The target is a cupin domain-containing protein from Bacillus: MIEDDGNYMTCPFIPFDNETKFEVYKMEIKSGGVHKSNPHYKGVKEYVFVSTGNIEIEIEDKVYRASSGEAVVFPGDVYHTYKNIGETTVSTFILFFYPNR

The starting binder is a nanobody, numbered sequentially along its chain: EVQLVESGGGLVQTGGSLRLSCTASGSISSFDFMGWYRQVPGTQYELVAGIFNGGNILYEDSVKGRFTISRDNAKNTLYLQMNSLKPEDTGMYYCAGLSIELVKISWGQGTQVTVSS

Predicted structure:
Amino acid sequence: MIEDDGNYMTCPFIPFDNETKFEVYKMEIKSGGVHKSNPHYKGVKEYVFVSTGNIEIEIEDKVYRASSGEAVVFPGDVYHTYKNIGETTVSTFILFFYPNR
Amino acid sequence: EVQLVESGGGLVQTGGSLRLSCTASGSISSFDFMGWYRQVPGTQYELVAGIFNGGNILYEDSVKGRFTISRDNAKNTLYLQMNSLKPEDTGMYYCAGLSIELVKISWGQGTQVTVSS
């Protein structure tokens, strides 16, 4: 499940569940990789759990950074960009919570 | 931090059965999702079976009807009963638990399952 330019990969980790309203993907970004994400459904809340490496997440005009063992939680219904400005692949899990689905 | 330890793997002939156990160092009722994943060398991890906090259960298509996931909250243990095993079921089996509130995914170290012809 490689996406876009070959530096950004996702695959399913936990399929969507109608009762709990969430799904989870594994995401990896190679060094120097950038992935721009379009807004998801209105009200979606996004959790990015960093397993290894470092990630930079640009949300509108602000930048947030997270390292191994940390997470970023933000509204997934706005434009956001994942960046790996480090020298190693970043490995994460992304949880999408869909309160209106 | 809740630790997960798998057991019950081993070598079994085609058509045989195994029961995997995943024992937690703390309460498993705090997980929003628990699941069994397997990895065949050279491949990505795949979800074999999972159970959500609300009780919904998922199975990979190739194991439906042969595998049964269950949990015992009093023993803090997740189980995978594996029947009618096939060589393609061979792999390292991992237990994982997701807690949204704690913002954490816990993994076990894995237990090997090998199914011979």
């Amino acid at each position: 499940m490689i996406e876009d330019d070959g530096n950004y990969m996702t695959c399913p980790f936990i399929p969507f569940d109608n009762e709990t309203k969430f799904e989870v993907y594994k995401m990896e970004i190679k060094s120097g990789g950038v992935h721009k994400s379009n807004p998801h459904y209105k009200g979606v809340k996004e959790y990015v759990f960093v397993s290894t490496g470092n990630i930079e997440i640009e949300i509108e005009d602000k930048v947030y950074r997270a390292s191994s063992g940390e997470a970023v939680v933000f509204p997934g219904d706005v434009y956001h960009t994942y960046k790996n400005i480090g020298e190693t692949t970043v490995s994460t899990f992304i949880l999408f919570f869909y309160p209106n689905r | 931090e809740v630790q997960l330890v798998e057991s019950g793997g081993g070598l079994v002939q085609t058509g045989g059965s195994l029961r995997l156990s995943c024992t937690a160092s703390g309460s498993i009722s705090s997980f929003d999702f628990m699941g069994w994943y397997r990895q065949v060398p050279g491949t990505q991890y795949e979800l074999v079976a999972g159970i959500f906090n609300g009780g919904n259960i998922l199975y990979e298509d190739s194991v439906k009807g042969r595998f049964t996931i269950s949990r015992d909250n009093a023993k803090n243990t997740l189980y995978l009963q594996m029947n009618s095993l096939k060589p393609e079921d061979t792999g390292m089996y991992y237990c994982a638990g997701l807690s949204i509130e704690l913002v954490k995914i816990s993994w076990g170290q894995g237990t090997q399952v090998t199914v011979s012809s």

However plausible, the structures and binding effects that follow are computed, not measured.

We begin with three swaps in the binder: L58I, V103D and I105M. The original residues touch the target's P15, F49 and F93, respectively. This variant is predicted to bind far worse than the starting design, which remains our reference, the best design so far. No reliable pose emerges. Burying aspartate beside a phenylalanine may be costly, though we cannot separate the swaps.

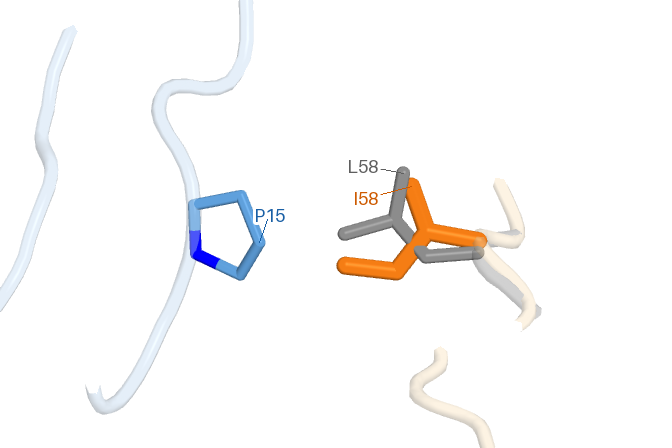
L58I by target P15, overlaid on the reference pose, with the old side chain gray, the new one orange and the target blue. Dashes in these pictures mark polar contacts in a single prediction; a bond that most other predictions lack is treated as absent in the text.

Next come F52H, L58W and I105M. F52, in CDR2, lies against the target's I14, D17 and F22, while L58 meets P15 and I105 meets F93. The combination is predicted to be neutral. H52 touches target D17, T20 and F22, W58 stays on P15, and M105 moves to F13. Histidine's flat ring may stand in for phenylalanine's.

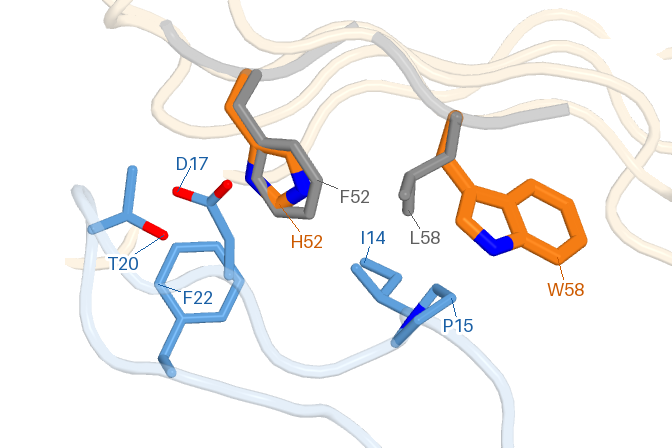
F52H and L58W among target I14, P15, D17, T20 and F22.

Now take F33A, G54D and I100L. F33 rests on the target's I14, G54 grazes E19, and I100, in CDR3, nestles among F22, Y47 and L95. By the model, this variant is far less likely to bind, and its placement is uncertain. Alanine may leave a hole, and aspartate may repel target E19.

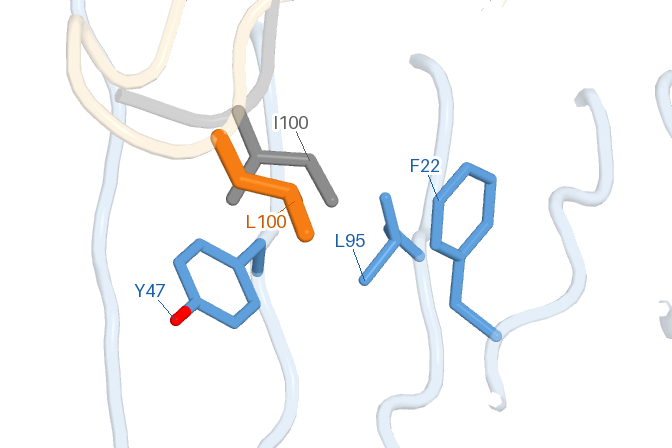
I100L with target F22, Y47 and L95.

What about F52L, N56G and L98Q? F52 covers the target's I14, D17 and F22, N56 hydrogen-bonds to D17, and L98 contacts F22 and L95. We get a far poorer predicted binder, with no dependable pose. Plausible costs include the lost ring, the lost hydrogen bond and a polar amide on a greasy surface.

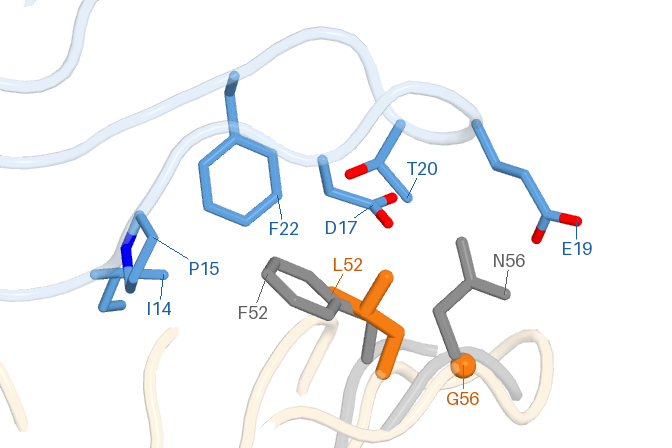
F52L and N56G superimposed on the reference pose, near target I14, D17 and F22.

Another variant combines F33L, F52K and I100V. Both phenylalanines touch the target's I14, F52 also meets D17 and F22, and I100 meets F22, Y47 and L95. The set is predicted to be strongly deleterious. Without a trustworthy structure, we can only suspect a loss of hydrophobic packing.

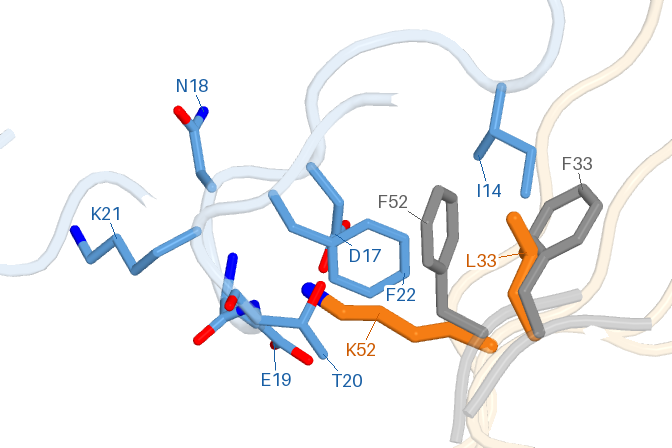
F52K and F33L overlaid on the reference pose, near target I14, D17 and F22.

Consider D32L, F33M and I105L, replacing residues that lean on the target's F22, I14 and F93, respectively. This variant is far inferior by the score and cannot be placed with confidence. All the new side chains are hydrophobic, so greasiness alone seems insufficient.

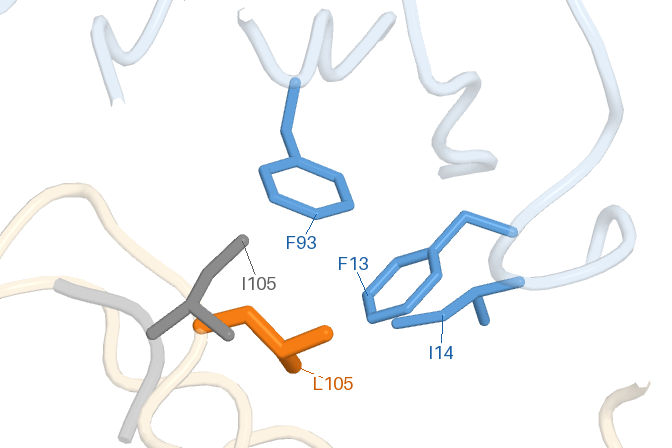
I105L set onto the reference pose, with target F13, I14 and F93.

Here is a single swap, L98E, at a CDR3 leucine that contacts the target's F22 and L95. The variant is predicted to bind far worse. It has no convincing pose, but the likely problem is that a carboxylate must shed water here and finds nonpolar neighbours in return.

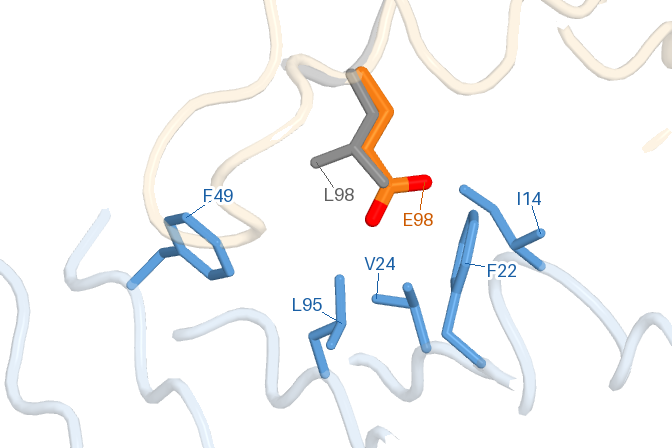
L98E overlaid on the reference pose, among target F22, V24, F49 and L95.

We turn to F52N, N56S and I100P. F52 and N56 both engage the target's D17, F52 also covers I14 and F22, and I100 sits against F22, Y47 and L95. The result is much less likely to bind, by the model. Its pose is unresolved; the smaller CDR2 residues may fall short of their partners, and proline may distort CDR3.

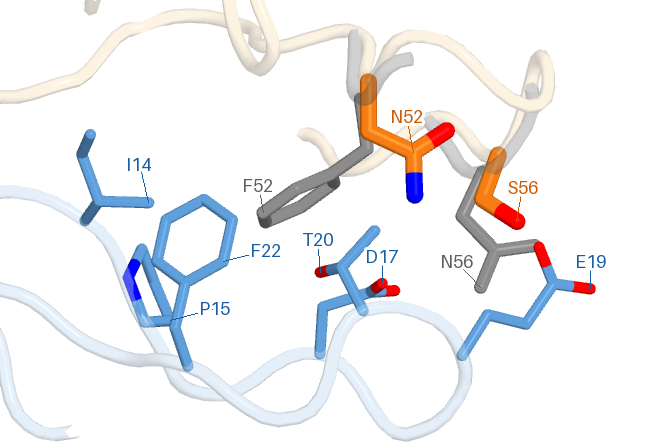
F52N and N56S placed on the reference pose, near target I14, D17 and F22.

F52V, on its own, replaces the ring lying on the target's I14, D17 and F22 with a short, branched side chain. This is a poorer predicted binder. Valine touches target D17 and T20 but misses I14 and F22, suggesting that the ring's reach matters.

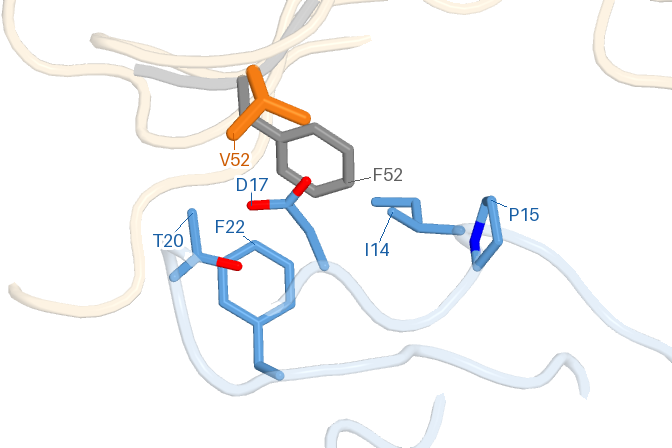
F52V with target I14, D17, T20 and F22.

F52Y adds a hydroxyl to that same ring over the target's I14, D17 and F22. The variant is predicted to bind better and becomes the reference. Tyrosine keeps those contacts and hydrogen-bonds to the backbone of target P15, while binder V103 picks up target A71. The benefit probably comes from adding a polar bond without sacrificing packing.

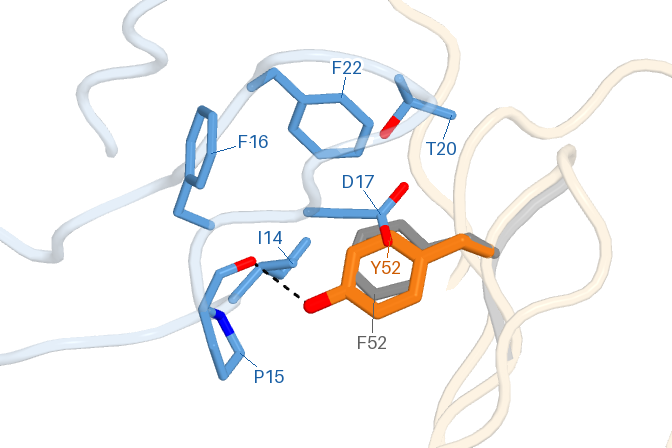
F52Y with target I14, P15, D17 and F22.

From there we try Y52K, N56W and L98V. Y52 makes the contacts just described, N56 bonds to the target's D17, and L98 touches I14, F22 and L95. By the score, the variant is far inferior, and no reliable pose is found. Losing the tyrosine ring and the asparagine amide could both contribute.

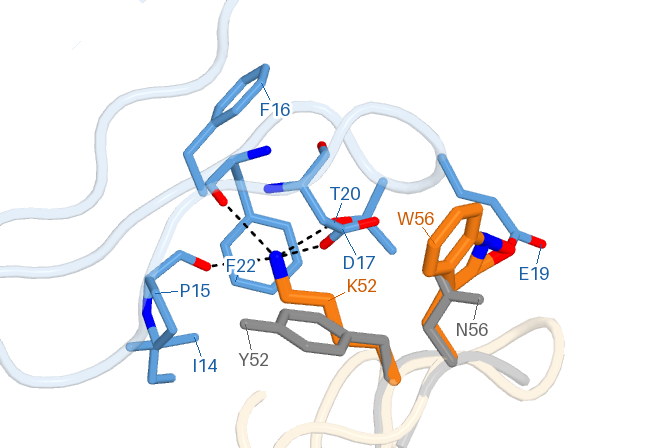
Y52K and N56W near target I14, P15, D17 and F22.

The next variant carries G54H, I100L and I105F. G54 only brushes the target's E19 and T20, I100 contacts F22, Y47 and L95, and I105 contacts F13 and F93. Together the swaps are predicted to be beneficial, and all three enter the reference.

H54 hydrogen-bonds to the target's D17 and E19, L100 extends its packing to F97, and F105 adds F49. Some contacts go, including binder Y37's bond to the backbone of target F13. Histidine plausibly suits the acidic loop while the CDR3 residues cover more of the aromatic strands, but no single swap can claim the gain.

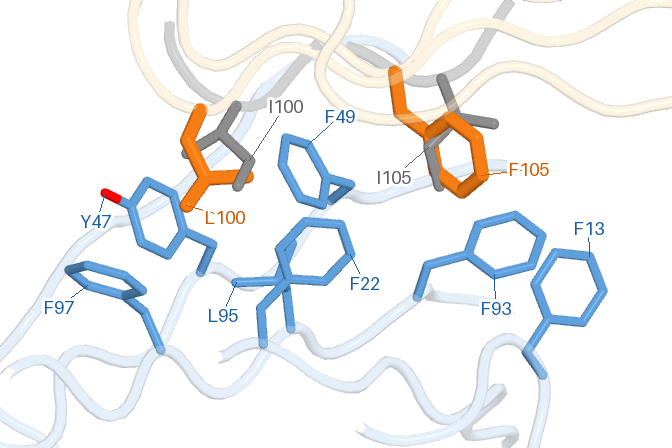
I100L and I105F against target F13, F22, Y47, F49, F93, L95 and F97.

Y52F, H54G and L100I restore three starting residues. In the reference, Y52 bonds to the target's P15 backbone, H54 bonds to D17 and E19, and L100 touches F22, Y47, L95 and F97. This variant is predicted to bind worse. Those bonds and the F97 contact disappear, although binder N56 regains its bond to target D17. F105 is still present, so it apparently cannot sustain the improvement alone.

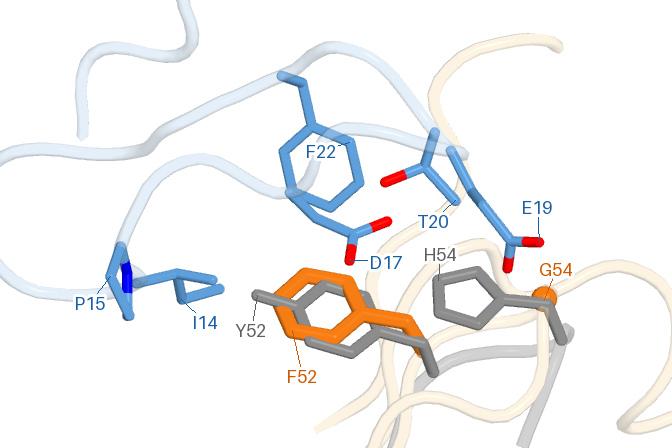
Y52F and H54G near target P15, D17, E19 and F22.

Now for F33L, N56K and L98I. F33 sits on the target's I14, N56 scarcely reaches D17, and L98 meets F22, F49 and L95. We obtain a better predicted binder, and carry all three swaps into the reference.

K56 forms a salt bridge with target D17, and L33 touches both I14 and F22. I98 keeps only target L95, and binder Y52 loses its backbone bond while gaining target T20. A positive charge beside the acidic loop is an attractive explanation, though it is not tested separately.

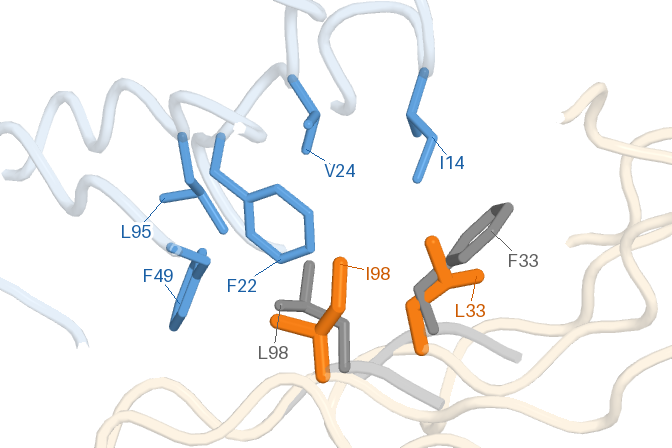
L98I and F33L with target I14, F22, F49 and L95.

Suppose we make D32H, L58R and F105Y. D32 rests against the target's F22, L58 against P15, and F105 against F49 and F93. By the model, this variant is far less likely to bind. With no credible pose, the cause stays open; a charge or a hydroxyl may sit badly at those nonpolar contacts.

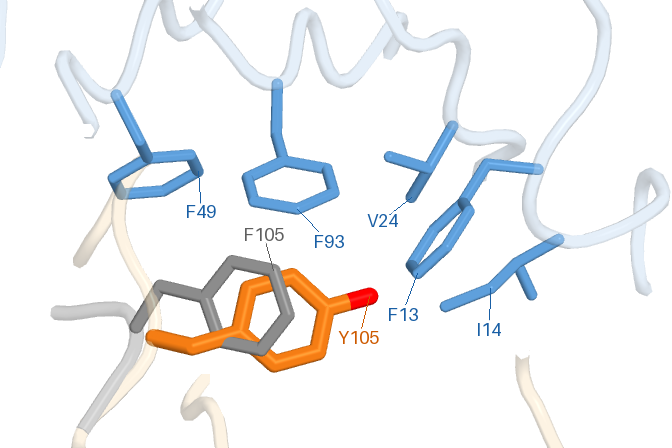
F105Y superimposed on the reference pose, near target F13, F49 and F93.

Next are Y52K, I98L and F105L. Y52 lies on the target's D17 and T20, I98 on L95, and F105 on F49 and F93. The trio is predicted to be strongly deleterious. Yet K52 makes hydrogen bonds and a salt bridge to target D17. Meanwhile binder K56 loses its own bridge, and L98 and L105 both touch target F49, leaving L95 and F93. New polar contacts apparently fail to repay what is lost.

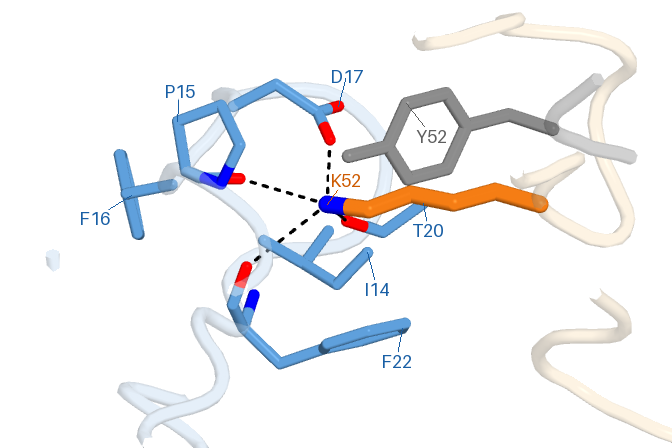
Y52K among target I14, P15, D17, T20 and F22.

H54N changes only the histidine that hydrogen-bonds to the target's D17 and E19. The variant is predicted to bind far worse. Asparagine holds on to E19 but not D17. Bridging both carboxylates seems important, although that small change in contacts may not fully explain so large a drop.

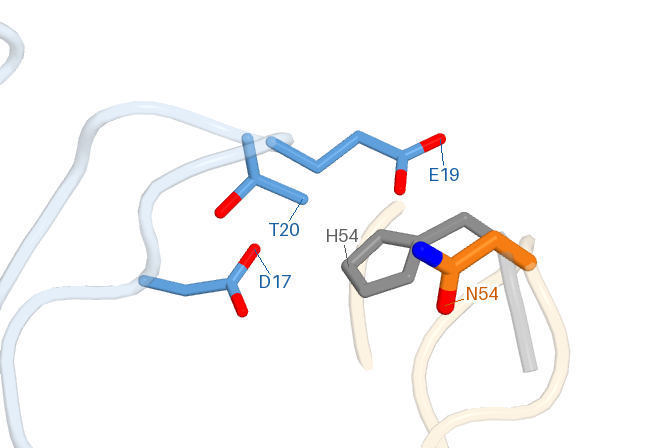
H54N beside target D17, E19 and T20.

Take H54F, L58F and L100I. H54 links the target's D17 and E19, L58 touches P15, and L100 contacts F22, Y47, L95 and F97. This is a much poorer predicted binder. F54 lies against target E19 and T20 without hydrogen bonds, F58 finds no stable partner, and I100 keeps leucine's neighbours. That points tentatively to the CDR2 swaps.

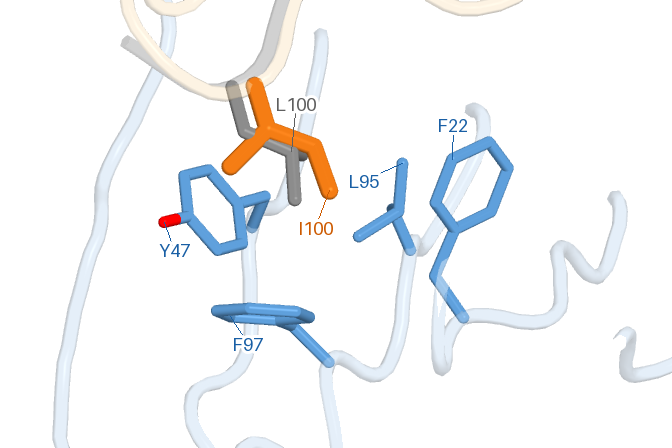
L100I with target F22, Y47, L95 and F97.

With Y52P, L100I and F105L, we alter the ring on the target's D17 and T20, the leucine among F22, Y47, L95 and F97, and the ring on F49 and F93. The variant is far inferior by the score. The binder shifts: P52 only skims target T20, I100 misses F97, and L105 misses F93. Binder H54 and K56 both lose their bonds to target D17, perhaps because proline disturbs CDR2.

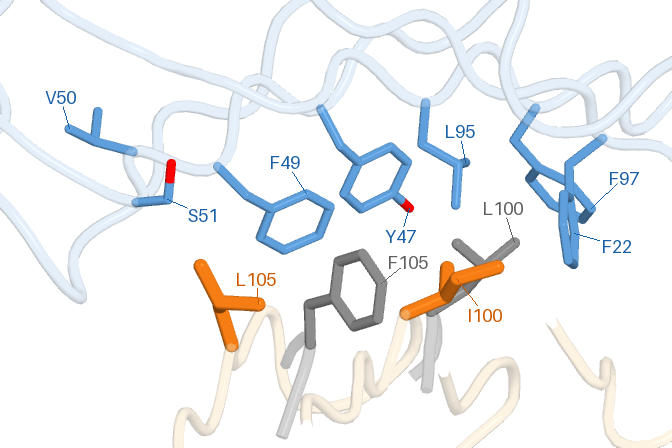
L100I and F105L near target F22, Y47, F49, L95 and F97.

The best design overall therefore carries F33L, F52Y, G54H, N56K, L98I, I100L and I105F. It has a confidently modelled interface and is predicted to bind far better than the start.

Its sequence is: EVQLVESGGGLVQTGGSLRLSCTASGSISSFDLMGWYRQVPGTQYELVAGIYNHGKILYEDSVKGRFTISRDNAKNTLYLQMNSLKPEDTGMYYCAGISLELVKFSWGQGTQVTVSS

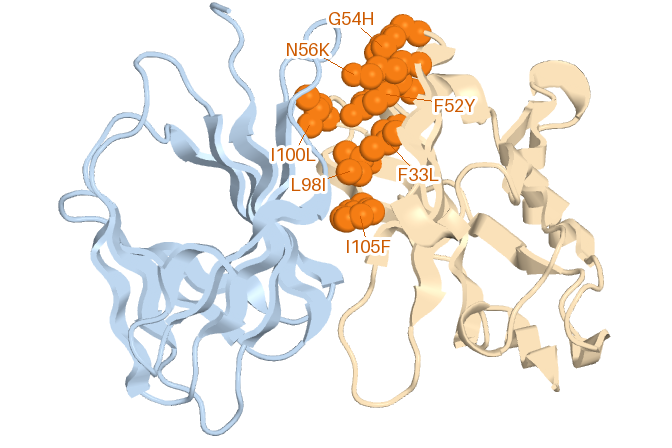
The whole final complex, with the target pale blue, the binder pale orange and the changed side chains as orange spheres.

So what does this target want? Along its acidic loop, the predictions favor a ring at binder position 52, preferably tyrosine, a histidine at 54 that bonds to both target D17 and E19, and a lysine at 56 that pairs with D17. Across its hydrophobic strands, they favor nonpolar binder residues: L33 on target I14 and F22, I98 on L95, L100 among F22, Y47, L95 and F97, V103 on Y47 and V73, and F105 on F49 and F93. Binder L58 covers target P15 nearby. Several of these choices are supported only in combination.

The predictions most directly disfavor glutamate at binder position 98, valine at 52 and asparagine in place of histidine at 54. The combined swaps also caution against other nonaromatic residues at 52, aspartate at 103 and leucine at 105. Overall, they favor hydrogen-bond donors and well-placed positive charge at the acidic loop, with close-fitting, uncharged side chains over the strands.